Researcher: How does a binder hold a surface where acids and bases sit among methionines, an isoleucine and a tryptophan? It has to cover the greasy parts without stranding the charges. That is the problem posed by UPF0102 protein ENJ42_03895, from Alphaproteobacteria.

The target sequence is: MTPRPNRKRAEKQGRRAEFLAALLLQAKGYKILARRYKTGAGEIDIVARTKSTVVFVEVKARTDLQTAEKSLFPQMQKRIENASDIFMARTLSVQKLTMRYDAIFVLPGFLGIPKFVHRKDAWRAW

The starting binder, a 123-residue nanobody, is: QVQLVETGGGLVQAGGSLRLSCVASGGIFILLRAGWFRQAPGKERDFVAGIYIPNGQTYYQDSVKGRFTISRDNAKNTVYLQMNSLKPEDTAVYYCKAFVLLLTPPEIVEDVWGRGTLVTVSS

In silico complex, binder last:
């Protein structure tokens, strides 16, 4: 009987997904401003920027795209939005940039190499 | 506690204009986002327009784009909604909503609603 994966294994997989998502963003030319940005009002997996845009990124590792897309629900979005509001208030260098909320889905891939789906502008705070 | 007070509602003929104001006051806070919602009789409260206070980025419901303009005066903690080319379909109670950062550890973002102001657009 194979033991059920514990929380430490799932957390480790989530951290790997976030690390790889950050590398993906850097390969696309984004500058990483923060990872696992925590506040009392919420948490953001990755904060990144371009010349014109600051992007707040949620990373979801799921077994398939449909499950991953359904995991972007309103209560989680509100917590990310609250944390992003605090980030913007504290980070003068990006206050004038356009804000955007993205999702990066990390899915099982071929030969153990995960597949990434980057959804730009995945939701709006309004 | 933070309170929002809306003013500027009233009766106006179709094609006319109104400017709504929303003043945030009370307590120690930073105003982060603000917006306007409206509720017609028997309908759900619908988003109208929003503004992100630090950078001025705005968002509009499609039905009001080009007719309504949201703006802010950060020195006065005030958000405005300029409503032009009003139609009878715009008749509703208009509510201001704001998101505020309370300066109390842990830092808390709260959403606050005003009591609303009635806008009636006659034919």
């Amino acid at each position: 009987m194979t033991p059920r994966p514990n929380r430490k294994r799932a957390e480790k997989q989530g951290r790997r997904a976030e690390f790889l998502a950050a590398l993906l963003l850097q390969a696309k030319g984004y500058k990483i401003l923060a990872r696992r940005y925590k506040t009392g009002a919420g948490e953001i997996d990755i904060v990144a920027r371009t010349k014109s845009t600051v992007v707040f990124v949620e990373v979801k590792a799921r077994t398939d795209l449909q499950t991953a897309e359904k995991s972007l629900f309103p209560q989680m979005q509100k917590r990310i939005e609250n944390a992003s509001d605090i980030f913007m208030a504290r980070t003068l260098s990006v206050q004038k940039l356009t804000m955007r909320y993205d999702a990066i889905f990390v899915l099982p891939g071929f030969l153990g190499i995960p597949k990434f789906v980057h959804r730009k502008d995945a939701w709006r705070a309004w | 506690q933070v309170q929002l007070v809306e003013t500027g509602g009233g009766l106006v003929q179709a094609g006319g204009s109104l400017r709504l104001s929303c003043v945030a006051s009370g307590g120690i806070f930073i105003l982060l986002r603000a917006g306007w919602f409206r509720q017609a009789p028997g309908k759900e409260r619908d988003f109208v327009a929003g503004i992100y206070i630090p950078n001025g980025q705005t968002y509009y419901q499609d039905s009001v784009k080009g007719r309504f303009t949201i703006s802010r005066d950060n020195a006065k903690n005030t958000v405005y909604l300029q409503m032009n080319s009003l139609k009878p379909e715009d008749t509703a109670v208009y509510y201001c909503k704001a998101f505020v950062l309370l300066l109390t550890p842990p830092e808390i973002v709260e959403d606050v609603w005003g009591r609303g102001t009635l806008v009636t657009v006659s034919s």

Modeller: The structures and the effects on binding are all computed predictions, with nothing measured. Numbering runs sequentially along each chain and follows no antibody scheme. Each trial is made from, and compared with, the best design so far, which I call the template.

Researcher: The first trial makes E107D and V109I in the binder's CDR3 loop. Is it worth synthesizing for tighter binding?

Modeller: Probably not; predicted binding looks unchanged. The shorter acid keeps the salt bridge to target R90 and now rests against target I86. The larger I109 still meets target N82 and I86 but loses target A41, while binder L101 comes away from target I86. The gains and losses may cancel, and the starting design remains the template.

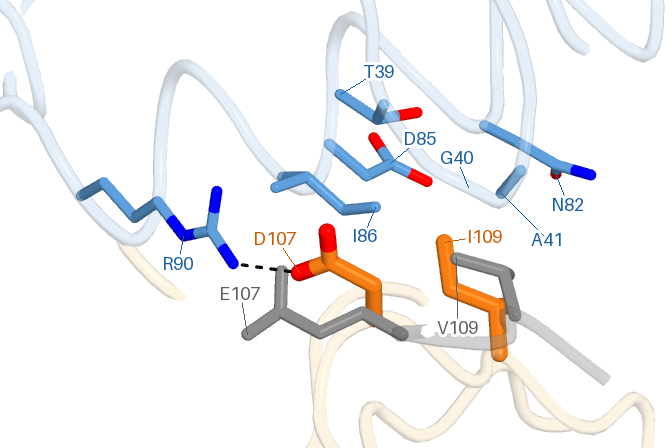
E107D and V109I, with old side chains in gray, new ones in orange, and target residues including A41, N82, I86 and R90 in blue. These views use one predicted model apiece and draw its polar contacts as dashes; a bond that most other predictions lack is treated as absent in the text.

Researcher: Does R33Y in CDR1, with Y52S in CDR2, give better affinity than the template has?

Modeller: No, far poorer predicted affinity. In the template, binder R33 forms a salt bridge with target D85 and lies against target W126. Binder Y52 hydrogen-bonds to the backbone of target D85 and covers target M88 and M99. The variant has no reliable placement, so its contacts are unknown. Losing a charge and a large ring together is a plausible cause, but I can't divide the blame.

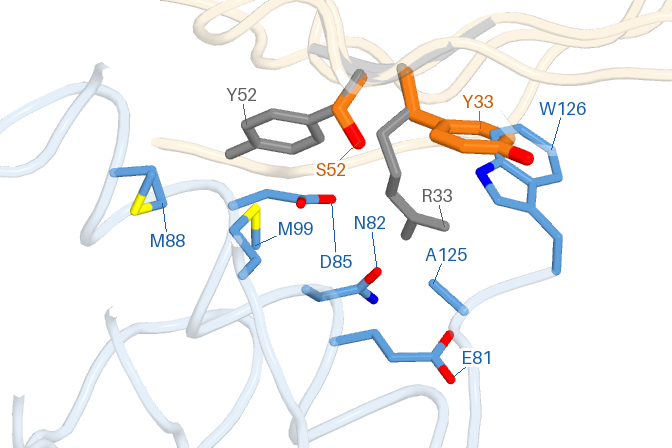
R33Y and Y52S laid onto the template's pose, near target D85, M88, M99 and W126.

Researcher: Is the effect of G35I in CDR1 plus E107V positive, negative or null?

Modeller: Strongly negative, by prediction. Binder G35 only grazes target W126, and a branched side chain may not fit where glycine sits. Valine at binder position 107 cannot pair with the charge of target R90. Either could matter, but the modelled complex is too uncertain to show which.

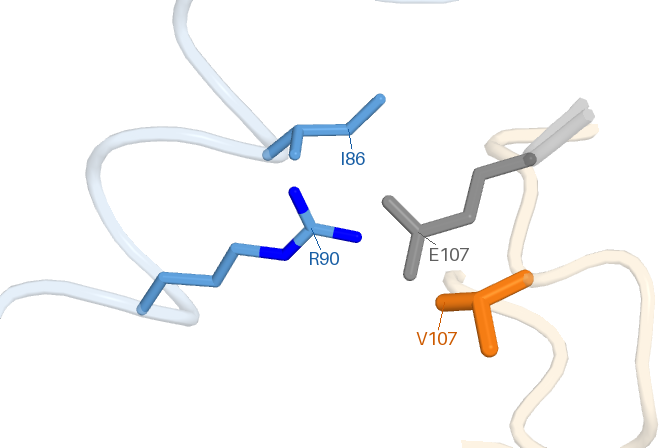
E107V beside target I86 and R90.

Researcher: Is R33P with V109L an improvement over the template?

Modeller: No, it's predicted to be a large step backward, with no trustworthy binding arrangement. Proline gives up arginine's salt bridge to target D85 and constrains the backbone. Leucine reshapes a side chain that sits against target A41, N82 and I86. I suspect the arginine loss, since the earlier isoleucine at binder position 109 is tolerated, though leucine could behave differently.

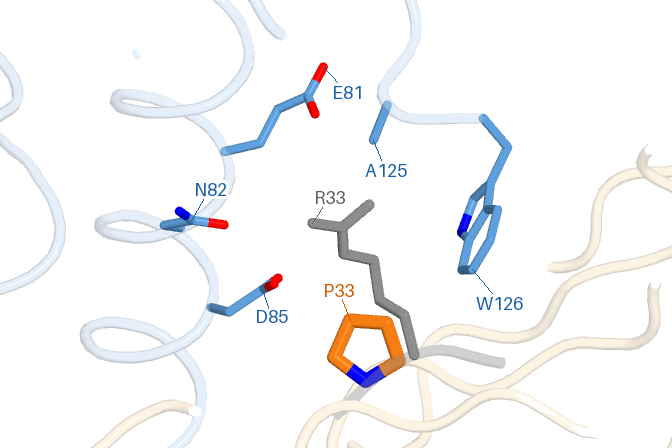
R33P with target E81, N82, D85, A125 and W126.

Researcher: Would G50M with Y52L, both in CDR2, be worth making?

Modeller: No, it's expected to bind worse. Binder G50 just brushes target W126, so methionine might crowd that spot. Leucine remains hydrophobic but lacks tyrosine's flat ring and its hydroxyl for hydrogen bonding near target D85. These are inferences from the template, because the variant's position on the target is unresolved.

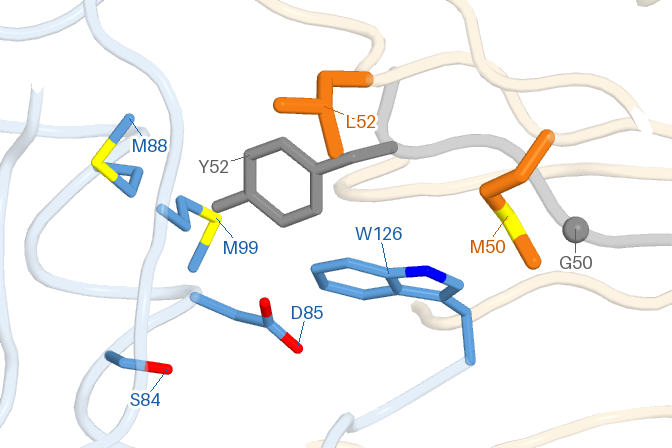
G50M and Y52L near target D85, M88, M99 and W126.

Researcher: Does F99I with E107D, both in CDR3, give better affinity?

Modeller: Yes, better predicted affinity, and both changes enter the template. Isoleucine touches target W126, as phenylalanine does, and aspartate preserves the bridge to target R90. The differences appear elsewhere: binder R33 gains a hydrogen bond to target Y101, binder N55 gains one to the backbone of target Q95, and binder Y59 loses contact with target W126. The smaller side chains may let the binder settle differently. E107D also appears in the neutral first trial, which hints at F99I, but neither is tested alone.

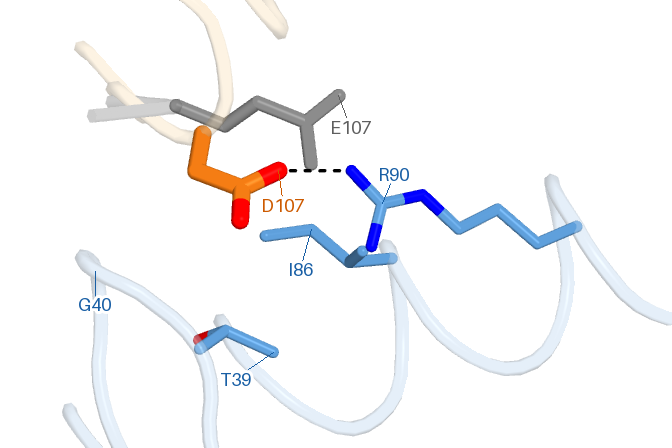
E107D with target T39, G40, I86 and R90.

Researcher: What is the effect of L32E and R33I in CDR1: positive, negative or null?

Modeller: Negative by a wide margin in the prediction, which gives no dependable pose. Both original residues lean on target D85, and the arginine also pairs with its charge, contacts target W126 and hydrogen-bonds to target Y101. The changes remove a positive charge and introduce a negative one beside a target acid, so repulsion is a reasonable guess.

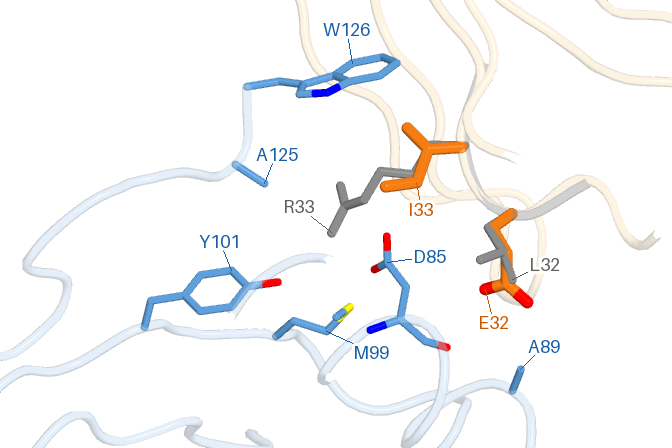
L32E and R33I laid onto the template's pose, near target D85, A89, Y101 and W126.

Researcher: Is P54V, alone in CDR2, an improvement over the template?

Modeller: Yes, a large predicted improvement, and it is carried forward. Proline contacts only target Q95, whereas valine also reaches M88 and A89 on a target helix. Covering that nonpolar patch probably helps, and releasing proline's backbone restraint may too. Nearby, binder N55 picks up target M88 and binder Q57 packs against target M99.

There are apparent costs. The two recently gained hydrogen bonds disappear, binder Y52 leaves target M88, and binder R33 approaches the like charge of target K78. Still, this is a single change, so the net gain belongs to it.

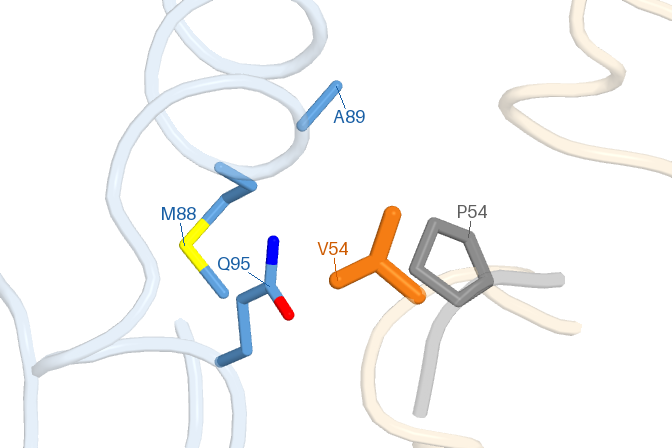
P54V with target M88, A89 and Q95.

Researcher: Is N55P, next door, worth synthesizing if I want tighter binding?

Modeller: No, the prediction is that it binds worse. Asparagine touches target M88 and hydrogen-bonds to the backbone of target L97. Proline spreads across target M88, K96, L97 and M99, but cannot donate a hydrogen bond. In this template, the wider contact apparently fails to repay the lost bond or the stiffer loop.

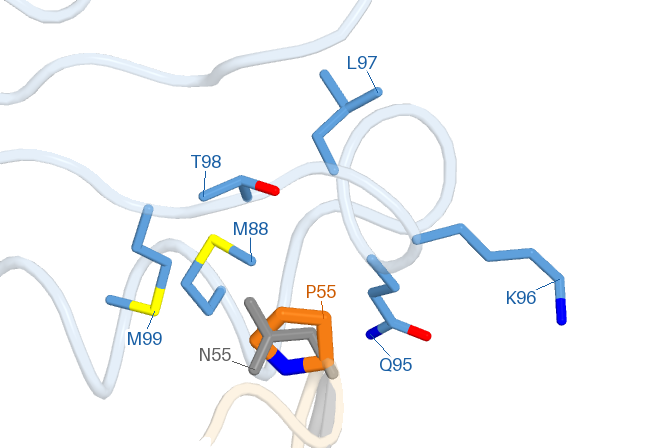
N55P among target M88, K96, L97 and M99.

Researcher: Does Y59W in CDR2, with I99S in CDR3, beat the template's affinity?

Modeller: No, computed affinity is poorer. Binder Y59 now lies against target R124 and W126, and tryptophan reaches those same partners. Binder I99 lightly skims target K78, N82 and D85, while serine skims only the lysine. Elsewhere, binder Q57 loses its packing with target M99, yet other contacts form, including binder F37 with target W126 and binder R33 with target Y101. The contacts don't clearly explain the decline.

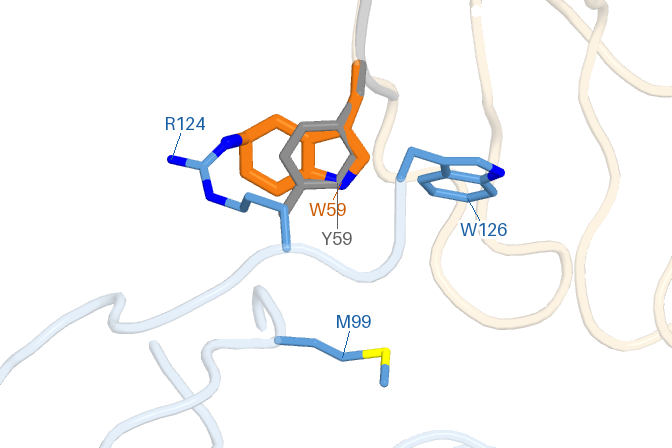
Y59W beside target M99, R124 and W126.

Researcher: Is T58A in CDR2 positive, negative or null for affinity?

Modeller: Null, as modelled. Neither threonine nor alanine makes a lasting contact with the target. Binder V54 and N55 both slip off target M88 without evident cost, which cautions against crediting valine's benefit to that one contact. The template keeps its threonine.

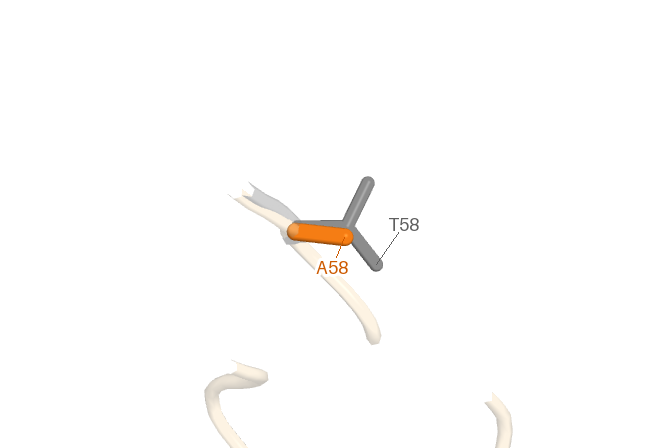
T58A, with no target residue close enough to be drawn.

Researcher: Is Y59N, with D111T in CDR3, an improvement?

Modeller: No, it's predicted to be on par. Asparagine retains target W126 but gives up target R124. Threonine loses aspartate's salt bridge to target K78, although binder R33 also stops sitting close to that lysine, which may compensate. Neither the ring nor the bridge looks essential in this pairing, and the template stays as it is.

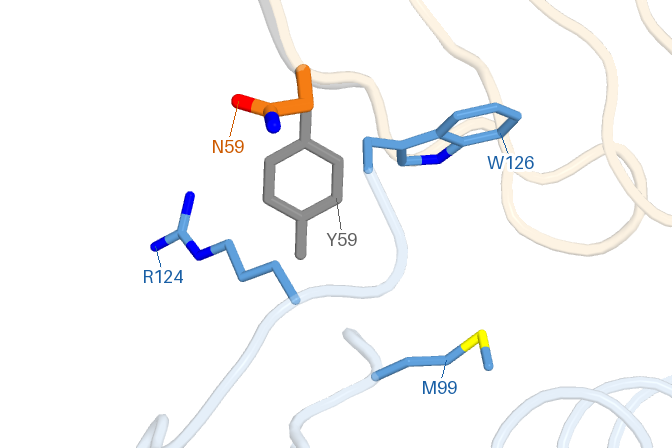
Y59N near target M99, R124 and W126.

Researcher: Would you synthesize Y52H in CDR2 with L103D in CDR3 for tighter binding?

Modeller: Yes, likely worth it: predicted binding improves, and both join the template. Histidine rests on target M99 just as tyrosine does, and binder position 103 has no consistent target partner before or after. The gains are indirect. Binder framework residue F37 meets target W126, binder N55 reaches target M99, and binder D107 hydrogen-bonds to the backbone of target G40. A smaller ring may allow closer seating, but I can't separate that from an effect of the new aspartate.

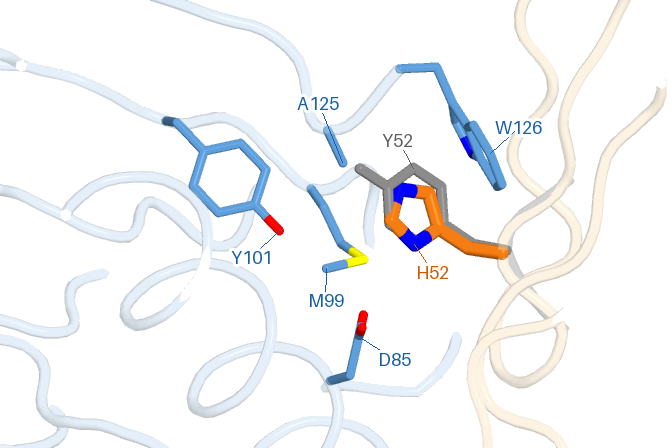
Y52H with target D85, M99, Y101 and W126.

Researcher: Do N55Y and D111Y together give better affinity than this template?

Modeller: No, much poorer predicted affinity, and the binder can't be placed with confidence. Binder N55 fits against target M88 and M99 while bonding to the backbone of target L97, and binder D111 pairs with target K78. Since losing that salt bridge is tolerated in the trial with D111T, the bulk of one or both tyrosines seems the likelier problem.

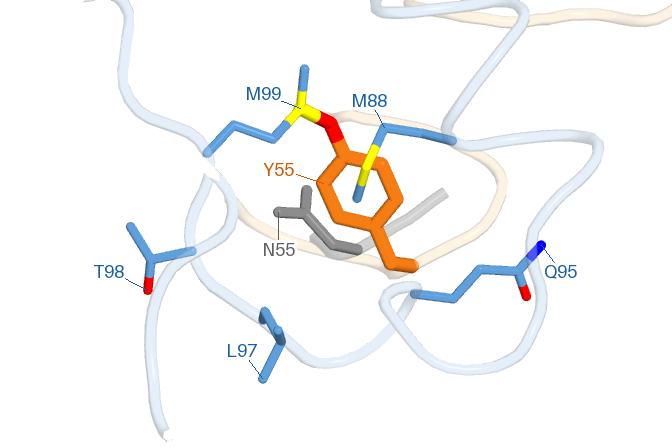
N55Y near target M88, Q95, L97 and M99.

Researcher: Is I28S in CDR1, combined with N55P, positive, negative or null?

Modeller: Null in the prediction, so neither is kept. Binder position 28 has no stable contact either way. Proline again trades the backbone bond for broader packing. This time, binder R33 gains a hydrogen bond to target N82 and binder H52 one to target D85, while binder V54 loses target A89 and binder D107 loses target I86. The new bonds may offset proline's earlier penalty, but both the template and the accompanying change differ.

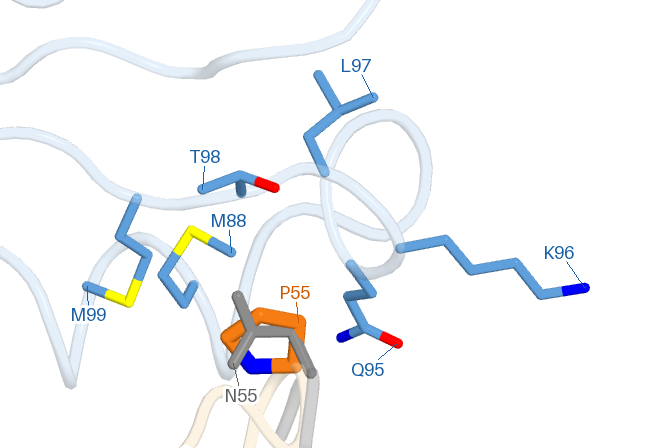
N55P with target M88, K96, L97, T98 and M99.

Researcher: Which design comes out best overall?

Modeller: The one carrying Y52H, P54V, F99I, L103D and E107D. It is predicted to bind far better than the start, and its interface is modelled with confidence.

Its sequence is: QVQLVETGGGLVQAGGSLRLSCVASGGIFILLRAGWFRQAPGKERDFVAGIHIVNGQTYYQDSVKGRFTISRDNAKNTVYLQMNSLKPEDTAVYYCKAIVLLDTPPDIVEDVWGRGTLVTVSS

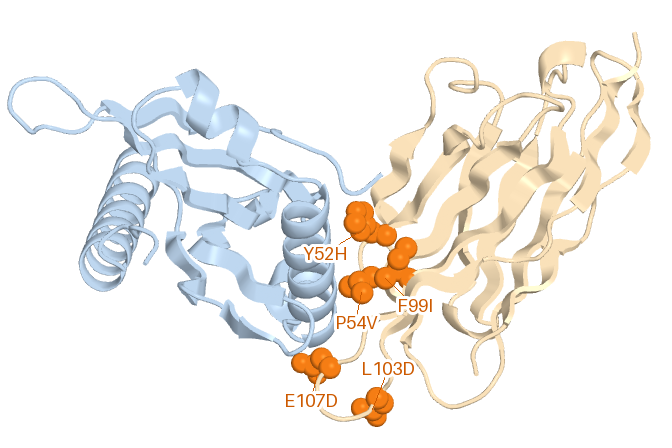
The whole final complex, with the target in pale blue, the binder in pale orange, and side chains that differ from the start as orange spheres.

Researcher: So what does this target want from a binder?

Modeller: The predictions favor compact nonpolar packing alongside matched charges. The clearest evidence is for valine at binder position 54, against target M88, A89 and Q95. Around it, they favor a ring at binder position 52 over target M99, with the amides of binder N55 and Q57 bonding to the backbone of target L97 and M99, although the glutamine is never varied.

They also favor arginine at binder position 33, which finally pairs with target E81 and D85, and an acid at binder position 107 facing target R90. Every trial removing either charge fares far worse, though always with a second change. Binder F37, F47 and Y59 gather around target W126, while binder L101 and V109 cover target I86. Isoleucine at binder position 99 accompanies a gain, and serine a loss.

The predictions argue against an acid at binder position 32, bulk in place of binder G35 or G50, and tyrosines at binder positions 55 and 111, all on evidence from paired changes. Proline at binder position 55 is neutral at best, even though it touches more of the target.